The target was a DUF1902 domain-containing protein from Streptomyces: MAAEISMPVHVRVGEHEGHWGDLTVPVTDGTVSEQDVRRHLVAFLRECAAQLEAELTEEVPDAAAHG

The starting binder was an antibody Fv: VH: EVQLVQSGAEVKKPGSSVKVSCKASGYTFIYFRIHWVRQAPGQGLEWIGYIIPGNGDTKYAQKFQGRVTLTSDKSTSTAYMELSSLRSEDTAVYYCARLILLSNGFGVWGQGTTVTVSS VL: DIQMTQSPSSLSASVGDRVTITCRASEHISSSLSWYQQKPGKVPKLLIYNAKLLKEGVPSRFSGSGSGTDFTLTISSLQPEDVATYYCQHSYDFPLTFGQGTRLEIK

Predicted structure:
Amino acid sequence: MAAEISMPVHVRVGEHEGHWGDLTVPVTDGTVSEQDVRRHLVAFLRECAAQLEAELTEEVPDAAAHG
Amino acid sequence: EVQLVQSGAEVKKPGSSVKVSCKASGYTFIYFRIHWVRQAPGQGLEWIGYIIPGNGDTKYAQKFQGRVTLTSDKSTSTAYMELSSLRSEDTAVYYCARLILLSNGFGVWGQGTTVTVSS
Amino acid sequence: DIQMTQSPSSLSASVGDRVTITCRASEHISSSLSWYQQKPGKVPKLLIYNAKLLKEGVPSRFSGSGSGTDFTLTISSLQPEDVATYYCQHSYDFPLTFGQGTRLEIK
């Protein structure tokens, strides 16, 4: 039966640190493969980039409606 | 858009249990903890605990240990909070919430679920 | 558990006033502090994170300061829409705890 391990991901930018999420990776035969870690990390980082981008492009009401 | 949508209001009798759902959308469910926070009428905010949907691990505030159970279903991207042995002081609005990136703060909240415990 | 104590519990101020709300942690929490605004019947809204950083979309009249145990939320020029209850919350360690809230009204 496969299990998962979750590893908290903290990102520090200068002196500011935040908990961004938890990287969940399957455990197979008592080990965690480096390829699975990399694969899930890529997916996690792309997800985070998308969320940050969405925050930067938050729409301003009626901005497109004025002439 | 990251959203958390909760189940509807509940009216319960003392001694019973309630289970509130929180459906997540707009992001990869398994990577981000779901926290639960409640607010009694006219009172402040109280943290209940979190679940890590990726592996099911939980952490509870000691006040709720033994009465609360947090679970999640990866296939439906839904988190659940079950609170047992309900009392009148459990009457509150229950929120699910998620941290946002670059912060240690709750930037995404469900709309809240009112649970009323009365005879 | 780390307790968060806000001061004052309530206040009234005039439009245009500078408003200051304080939050004290019972233990050192570095800068792991957030401020929320909650209007009646609404969900809490994150204003400030990491003690000093303004969340995207929050008006620049809001600011945060402090580190360690003593923190301050400031509204530089109070507006009518700022009527709300304000909460601080630490994320330094578990359990996460909130201050008891500060109710802000316009006189």

The site spanned target strands bearing His16 to Asp22 and a helix bearing Phe44, Glu47 and Gln51. HC and LC mark the antibody's heavy and light chains, each numbered sequentially; unmarked residues are the target's. All structures and binding changes were computed, not measured.

## Variant 1

HC phenylalanine 32, which lay in CDR-H1 against Trp20, Gly21, Phe44 and Glu47, was changed to leucine. Predicted binding went down relative to the starting design. Leucine only grazed the target, suggesting that it was too small to replace the ring between strand and helix.

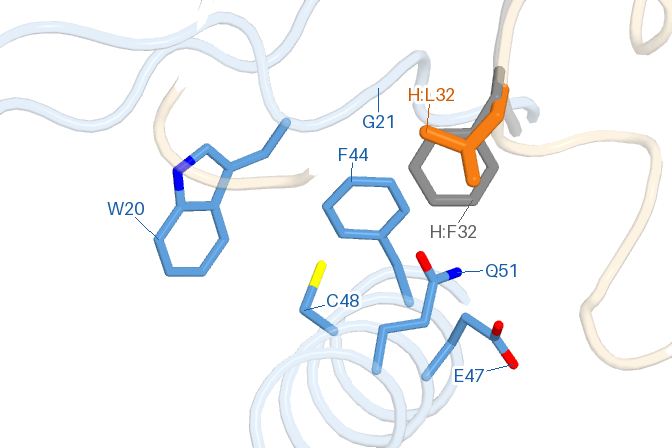
HC phenylalanine 32 (gray) to leucine (orange), with target residues including Trp20 and Phe44 in blue. In every panel, a dashed line is a polar contact in that particular model; the discussion ignores those that don't recur across predictions.

## Variant 2

HC arginine 33 became lysine and HC glycine 54 became histidine. The arginine had touched His19 and formed a salt bridge with Asp22; the glycine had skirted Glu4, Ser6 and Thr24. This variant was predicted to bind far more weakly than the start. It yielded no reliable pose, so contacts could not explain the loss.

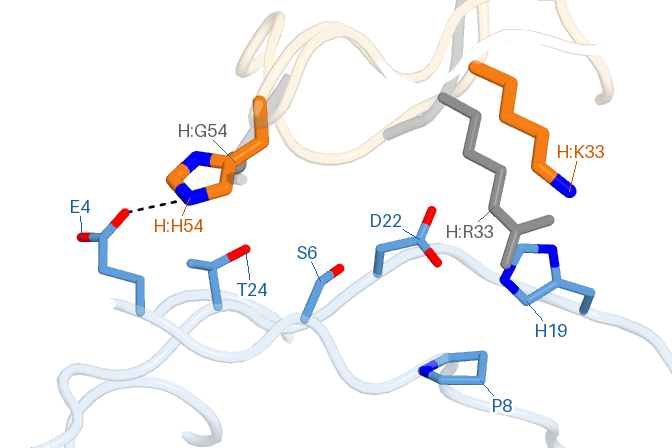
HC arginine 33 to lysine and HC glycine 54 to histidine, with Ser6, His19 and Asp22.

## Variant 3

In CDR-H3, HC leucine 102, resting on Trp20 and Leu52, became isoleucine. The computed effect on binding was neutral, and the starting design was retained. The isomer kept both partners, apparently supplying an equivalent hydrophobic surface.

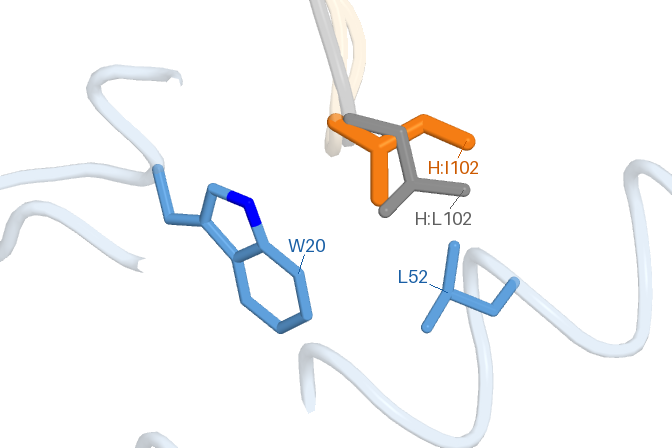
HC leucine 102 to isoleucine, beside Trp20 and Leu52.

## Variant 4

LC glutamate 56, in CDR-L2 and just within reach of Glu55 and Glu58, became arginine. The swap left a binder predicted to equal the start, and was not kept. Arginine hydrogen-bonded to the backbone of Glu55, Leu56 and Glu58 and reached Val60. The cost of ordering a long side chain against a loop may have offset these bonds.

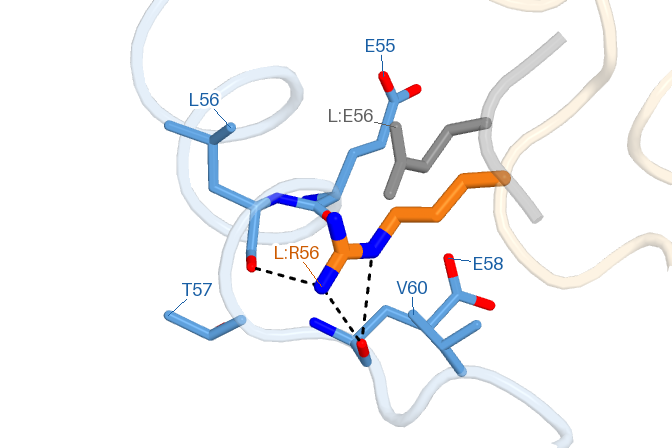
LC glutamate 56 to arginine, with Glu55, Leu56, Glu58 and Val60.

## Variant 5

HC tyrosine 27, which brushed Glu47 and Gln51, became phenylalanine. Modelled binding was unchanged, so the start remained the best design so far. The new ring was just as peripheral, suggesting that the hydroxyl had contributed little.

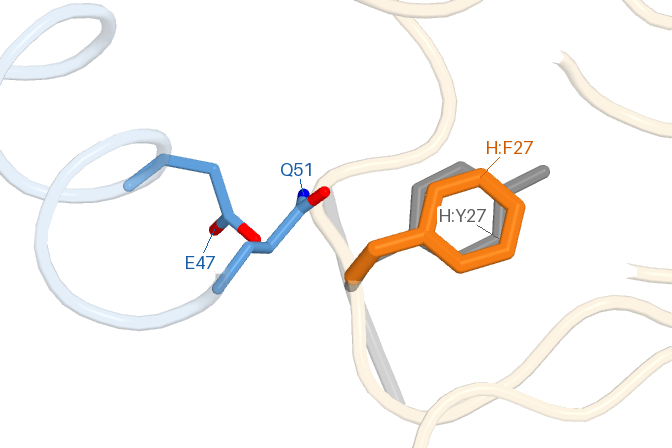
HC tyrosine 27 to phenylalanine, near Glu47 and Gln51.

## Variant 6

HC arginine 33, the partner of His19 and Asp22, became asparagine. With this substitution in place, predicted binding fell below that of the start. No dependable pose emerged, but a short, neutral amide could not have preserved the salt bridge, a likely cause of the decline.

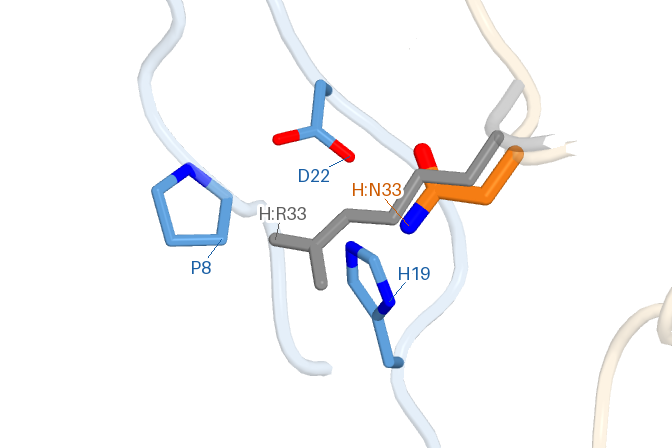
HC arginine 33 to asparagine, with His19 and Asp22.

## Variant 7

LC leucine 53, a CDR-L2 residue lying against His16, became phenylalanine. Predicted binding went up, and this variant replaced the start as the best design so far. The ring covered Glu15 as well as His16, while LC Asn50 gained a hydrogen bond to the Glu17 backbone and LC Lys52 a salt bridge to Glu15. The broader side chain probably helped seat the whole loop.

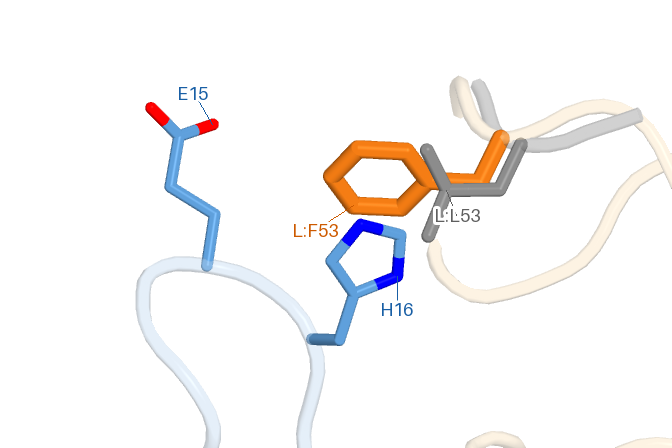
LC leucine 53 to phenylalanine, beside Glu15 and His16.

## Variant 8

HC asparagine 55 became phenylalanine and LC asparagine 50 became tyrosine. They had hydrogen-bonded to Ser6 and the Glu17 backbone, respectively. The variant and the best design so far were predicted to bind about alike, and neither substitution was kept. Phenylalanine spread over Glu4, Ile5, Ser6 and Thr24, and tyrosine added His16. Losses elsewhere, including the salt bridge from HC Lys74 to Glu4, may have cancelled the extra packing.

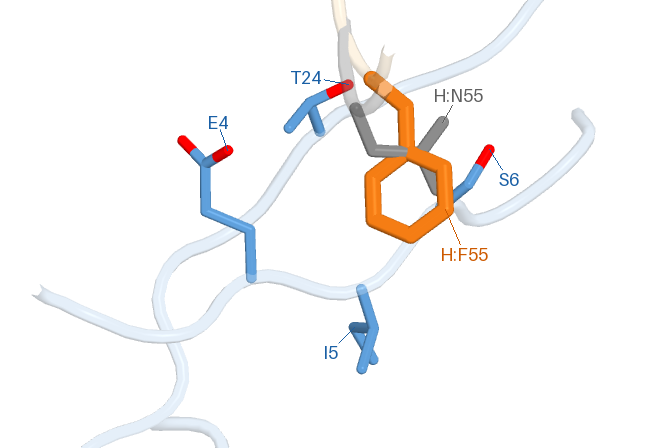
HC asparagine 55 to phenylalanine, with Glu4, Ile5, Ser6 and Thr24.

## Variant 9

HC phenylalanine 32 became threonine and HC asparagine 104 became leucine. The ring had spanned Trp20 and Phe44, and the asparagine had hydrogen-bonded to the His19 backbone. The predicted effect, judged against variant 7, was a large reduction in binding. Threonine scarcely reached Trp20 and Gly21, while leucine exchanged the hydrogen bond for contact with Gly18. Either loss could have contributed.

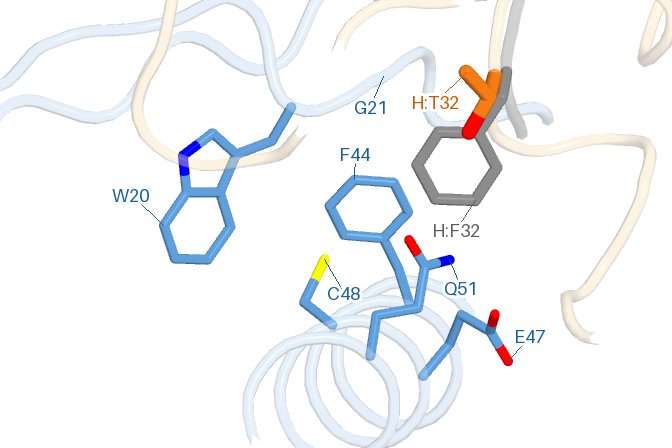
HC phenylalanine 32 to threonine, with Trp20, Gly21 and Phe44.

## Variant 10

HC isoleucine 30 became threonine and HC leucine 101 became proline. The isoleucine had grazed Asp22 and Thr24; the leucine had nestled against Trp20, Cys48 and Leu52. Swapping in the pair gave a stronger predicted binder than variant 7, and both were carried forward. Threonine stayed marginal, whereas proline added Gln51, and HC Phe32 traded Gly21 for Cys48 and Gln51. Proline may have stiffened CDR-H3 in a favorable shape, although neither substitution was tested alone.

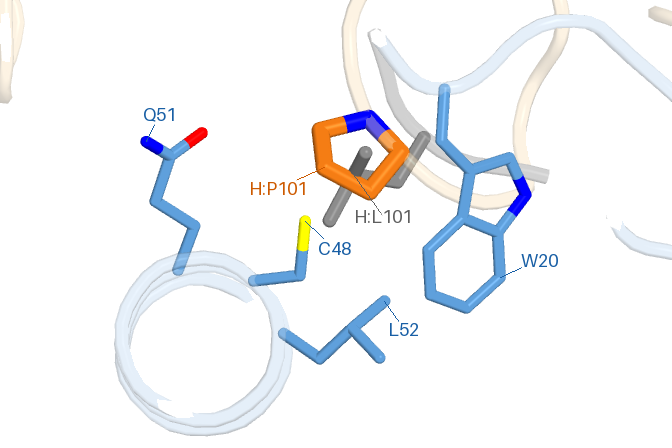
HC leucine 101 to proline, among Trp20, Cys48, Gln51 and Leu52.

## Variant 11

HC phenylalanine 32 became alanine and HC isoleucine 52 became tryptophan. The former had contacted Trp20 and the helix from Phe44 to Gln51, the latter Asp22. Computed binding was greatly weakened relative to variant 10. The pose was too uncertain to interpret, though a cavity at the alanine or crowding by the tryptophan was plausible.

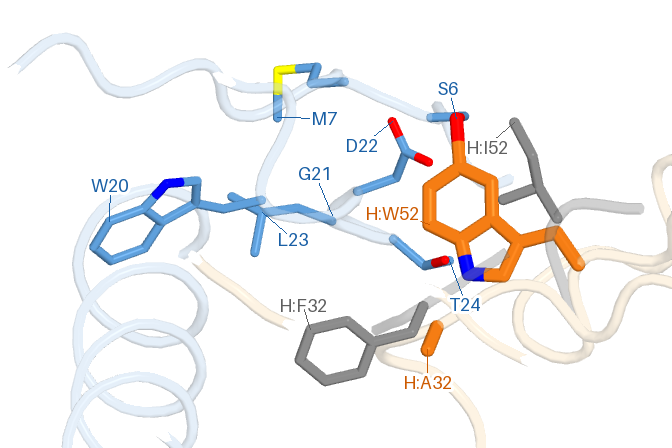
HC phenylalanine 32 to alanine and HC isoleucine 52 to tryptophan, with Trp20, Gly21 and Asp22.

## Variant 12

HC tyrosine 31 and HC arginine 98 both became isoleucine. The tyrosine had leaned on Ala43, Phe44 and Glu47, and the arginine had hydrogen-bonded to Gln51. With both substitutions in place, predicted binding fell far below that of variant 10. HC Ile31 kept a backbone hydrogen bond with Asp22 but lost Ala43, HC Ile98 found no lasting partner, and HC Phe32 lost much of its helix contact. Together the changes seemed to loosen the hold on the helix.

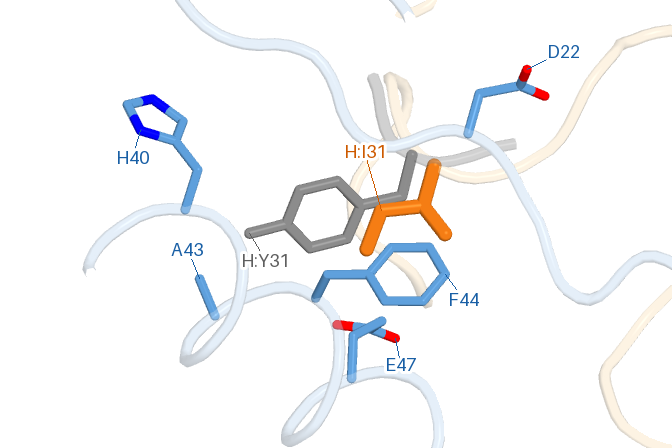
HC tyrosine 31 to isoleucine, with Asp22, Ala43, Phe44 and Glu47.

## Variant 13

HC phenylalanine 32, lodged between Trp20 and the helix, became isoleucine, and HC isoleucine 100, at the fringe of Glu55, became phenylalanine. Predicted binding went down against variant 10. The new ring settled on Glu55, but HC Ile32 only skimmed Trp20 and Gly21. Packing at the edge apparently could not repay the central loss.

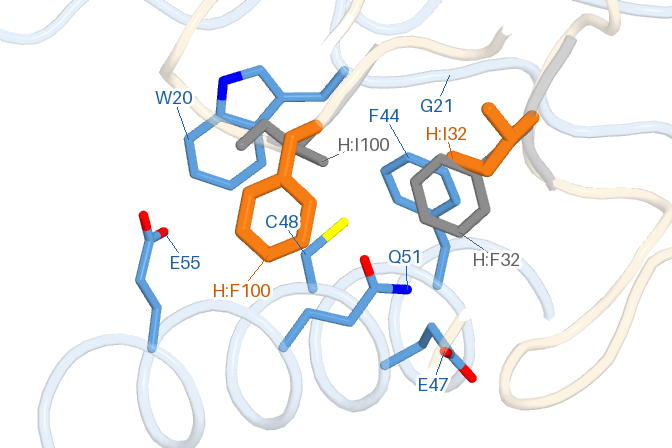
HC phenylalanine 32 to isoleucine and HC isoleucine 100 to phenylalanine, with Trp20, Phe44 and Glu55.

## Variant 14

HC tyrosine 27 became serine and HC phenylalanine 32 became alanine. The first ring had only brushed Glu47 and Gln51, whereas the second had engaged both strand and helix. The variant was expected to bind more weakly than the best design so far. Serine remained peripheral and alanine made no persistent contact, again pointing to the missing phenylalanine as the likely cause.

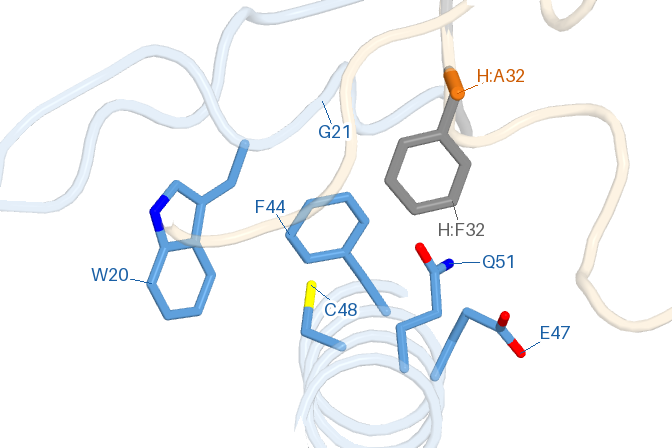
HC phenylalanine 32 to alanine, with Trp20, Phe44 and Cys48.

## Variant 15

HC leucine 102, by then against His16 and Leu52, became methionine, and HC serine 103, which had no stable partner, became asparagine. The modelled effect on binding was neutral, so variant 10 stood. Methionine added Trp20 and asparagine just reached Glu55, contacts that brought no evident benefit.

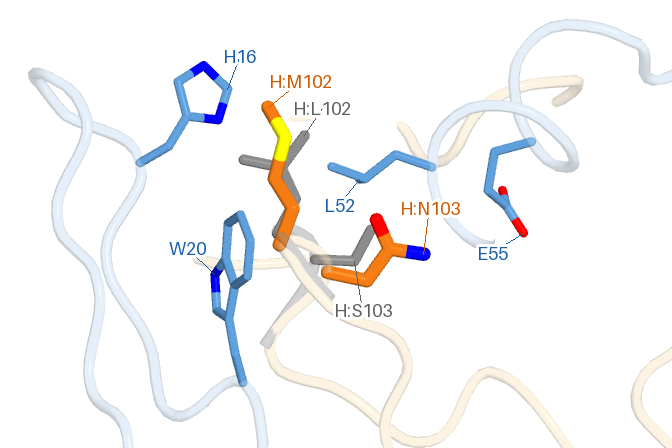
HC leucine 102 to methionine and HC serine 103 to asparagine, with His16, Trp20, Leu52 and Glu55.

## Variant 16

HC tyrosine 31 became phenylalanine and HC leucine 102 became tryptophan. The tyrosine had touched Ala43, Phe44 and Glu47 and paired backbones with Asp22; the leucine had met His16 and Leu52. The exchange left a stronger predicted binder than variant 10, and both substitutions were kept. Phenylalanine preserved the tyrosine's contacts. Tryptophan retained the leucine's, reached Val13 and added a backbone hydrogen bond with His16. Its broad indole may have filled the site more completely, but the two contributions were not separated.

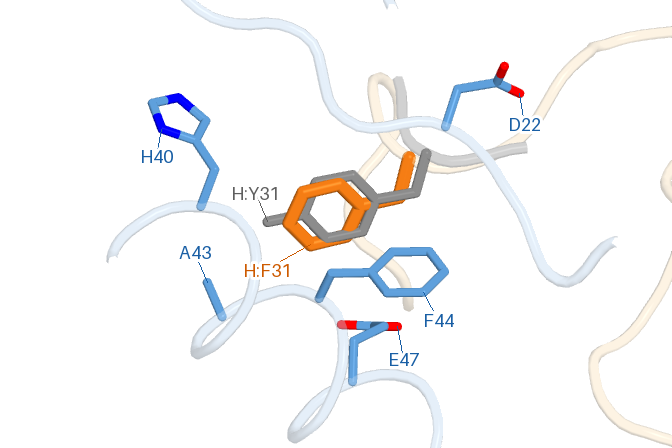
HC tyrosine 31 to phenylalanine, with Asp22, Ala43, Phe44 and Glu47.

## The resulting design

Variant 16 was the best overall and was predicted to bind far better than the start, with moderate confidence in its modelled interface. It carried LC Phe53 together with HC Thr30, HC Phe31, HC Pro101 and HC Trp102: VH: EVQLVQSGAEVKKPGSSVKVSCKASGYTFTFFRIHWVRQAPGQGLEWIGYIIPGNGDTKYAQKFQGRVTLTSDKSTSTAYMELSSLRSEDTAVYYCARLIPWSNGFGVWGQGTTVTVSS VL: DIQMTQSPSSLSASVGDRVTITCRASEHISSSLSWYQQKPGKVPKLLIYNAKFLKEGVPSRFSGSGSGTDFTLTISSLQPEDVATYYCQHSYDFPLTFGQGTRLEIK

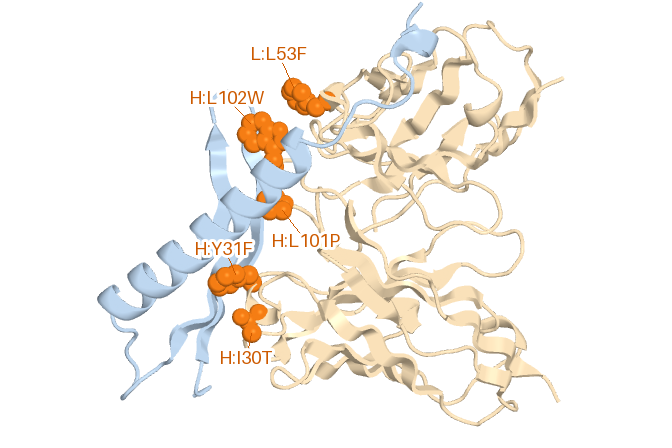
The final complex, with the target pale blue, the binder pale orange and the side chains that differ from the start as orange spheres.

The predictions favored a nonpolar core bridging the target's strand and helix. HC Phe32 lay between Trp20 and the helix, and every variant with a smaller residue there fared worse. Beside it, HC position 31 accommodated either tyrosine or phenylalanine over Ala43 and Phe44. The best combination also placed a compact proline at HC 101 against Trp20 and Cys48, and large aromatic side chains at HC 102 and LC 53 around His16. Of the retained substitutions, only LC Phe53 was tested alone.

Around this core, the predictions favored keeping arginine at HC 33 to pair with Asp22 and, less certainly, at HC 98 to hydrogen-bond with Gln51. They argued against replacing these arginines or giving up the rings at HC 31 and HC 32, and they offered no reward for merely adding peripheral contacts from HC 55 or LC 56.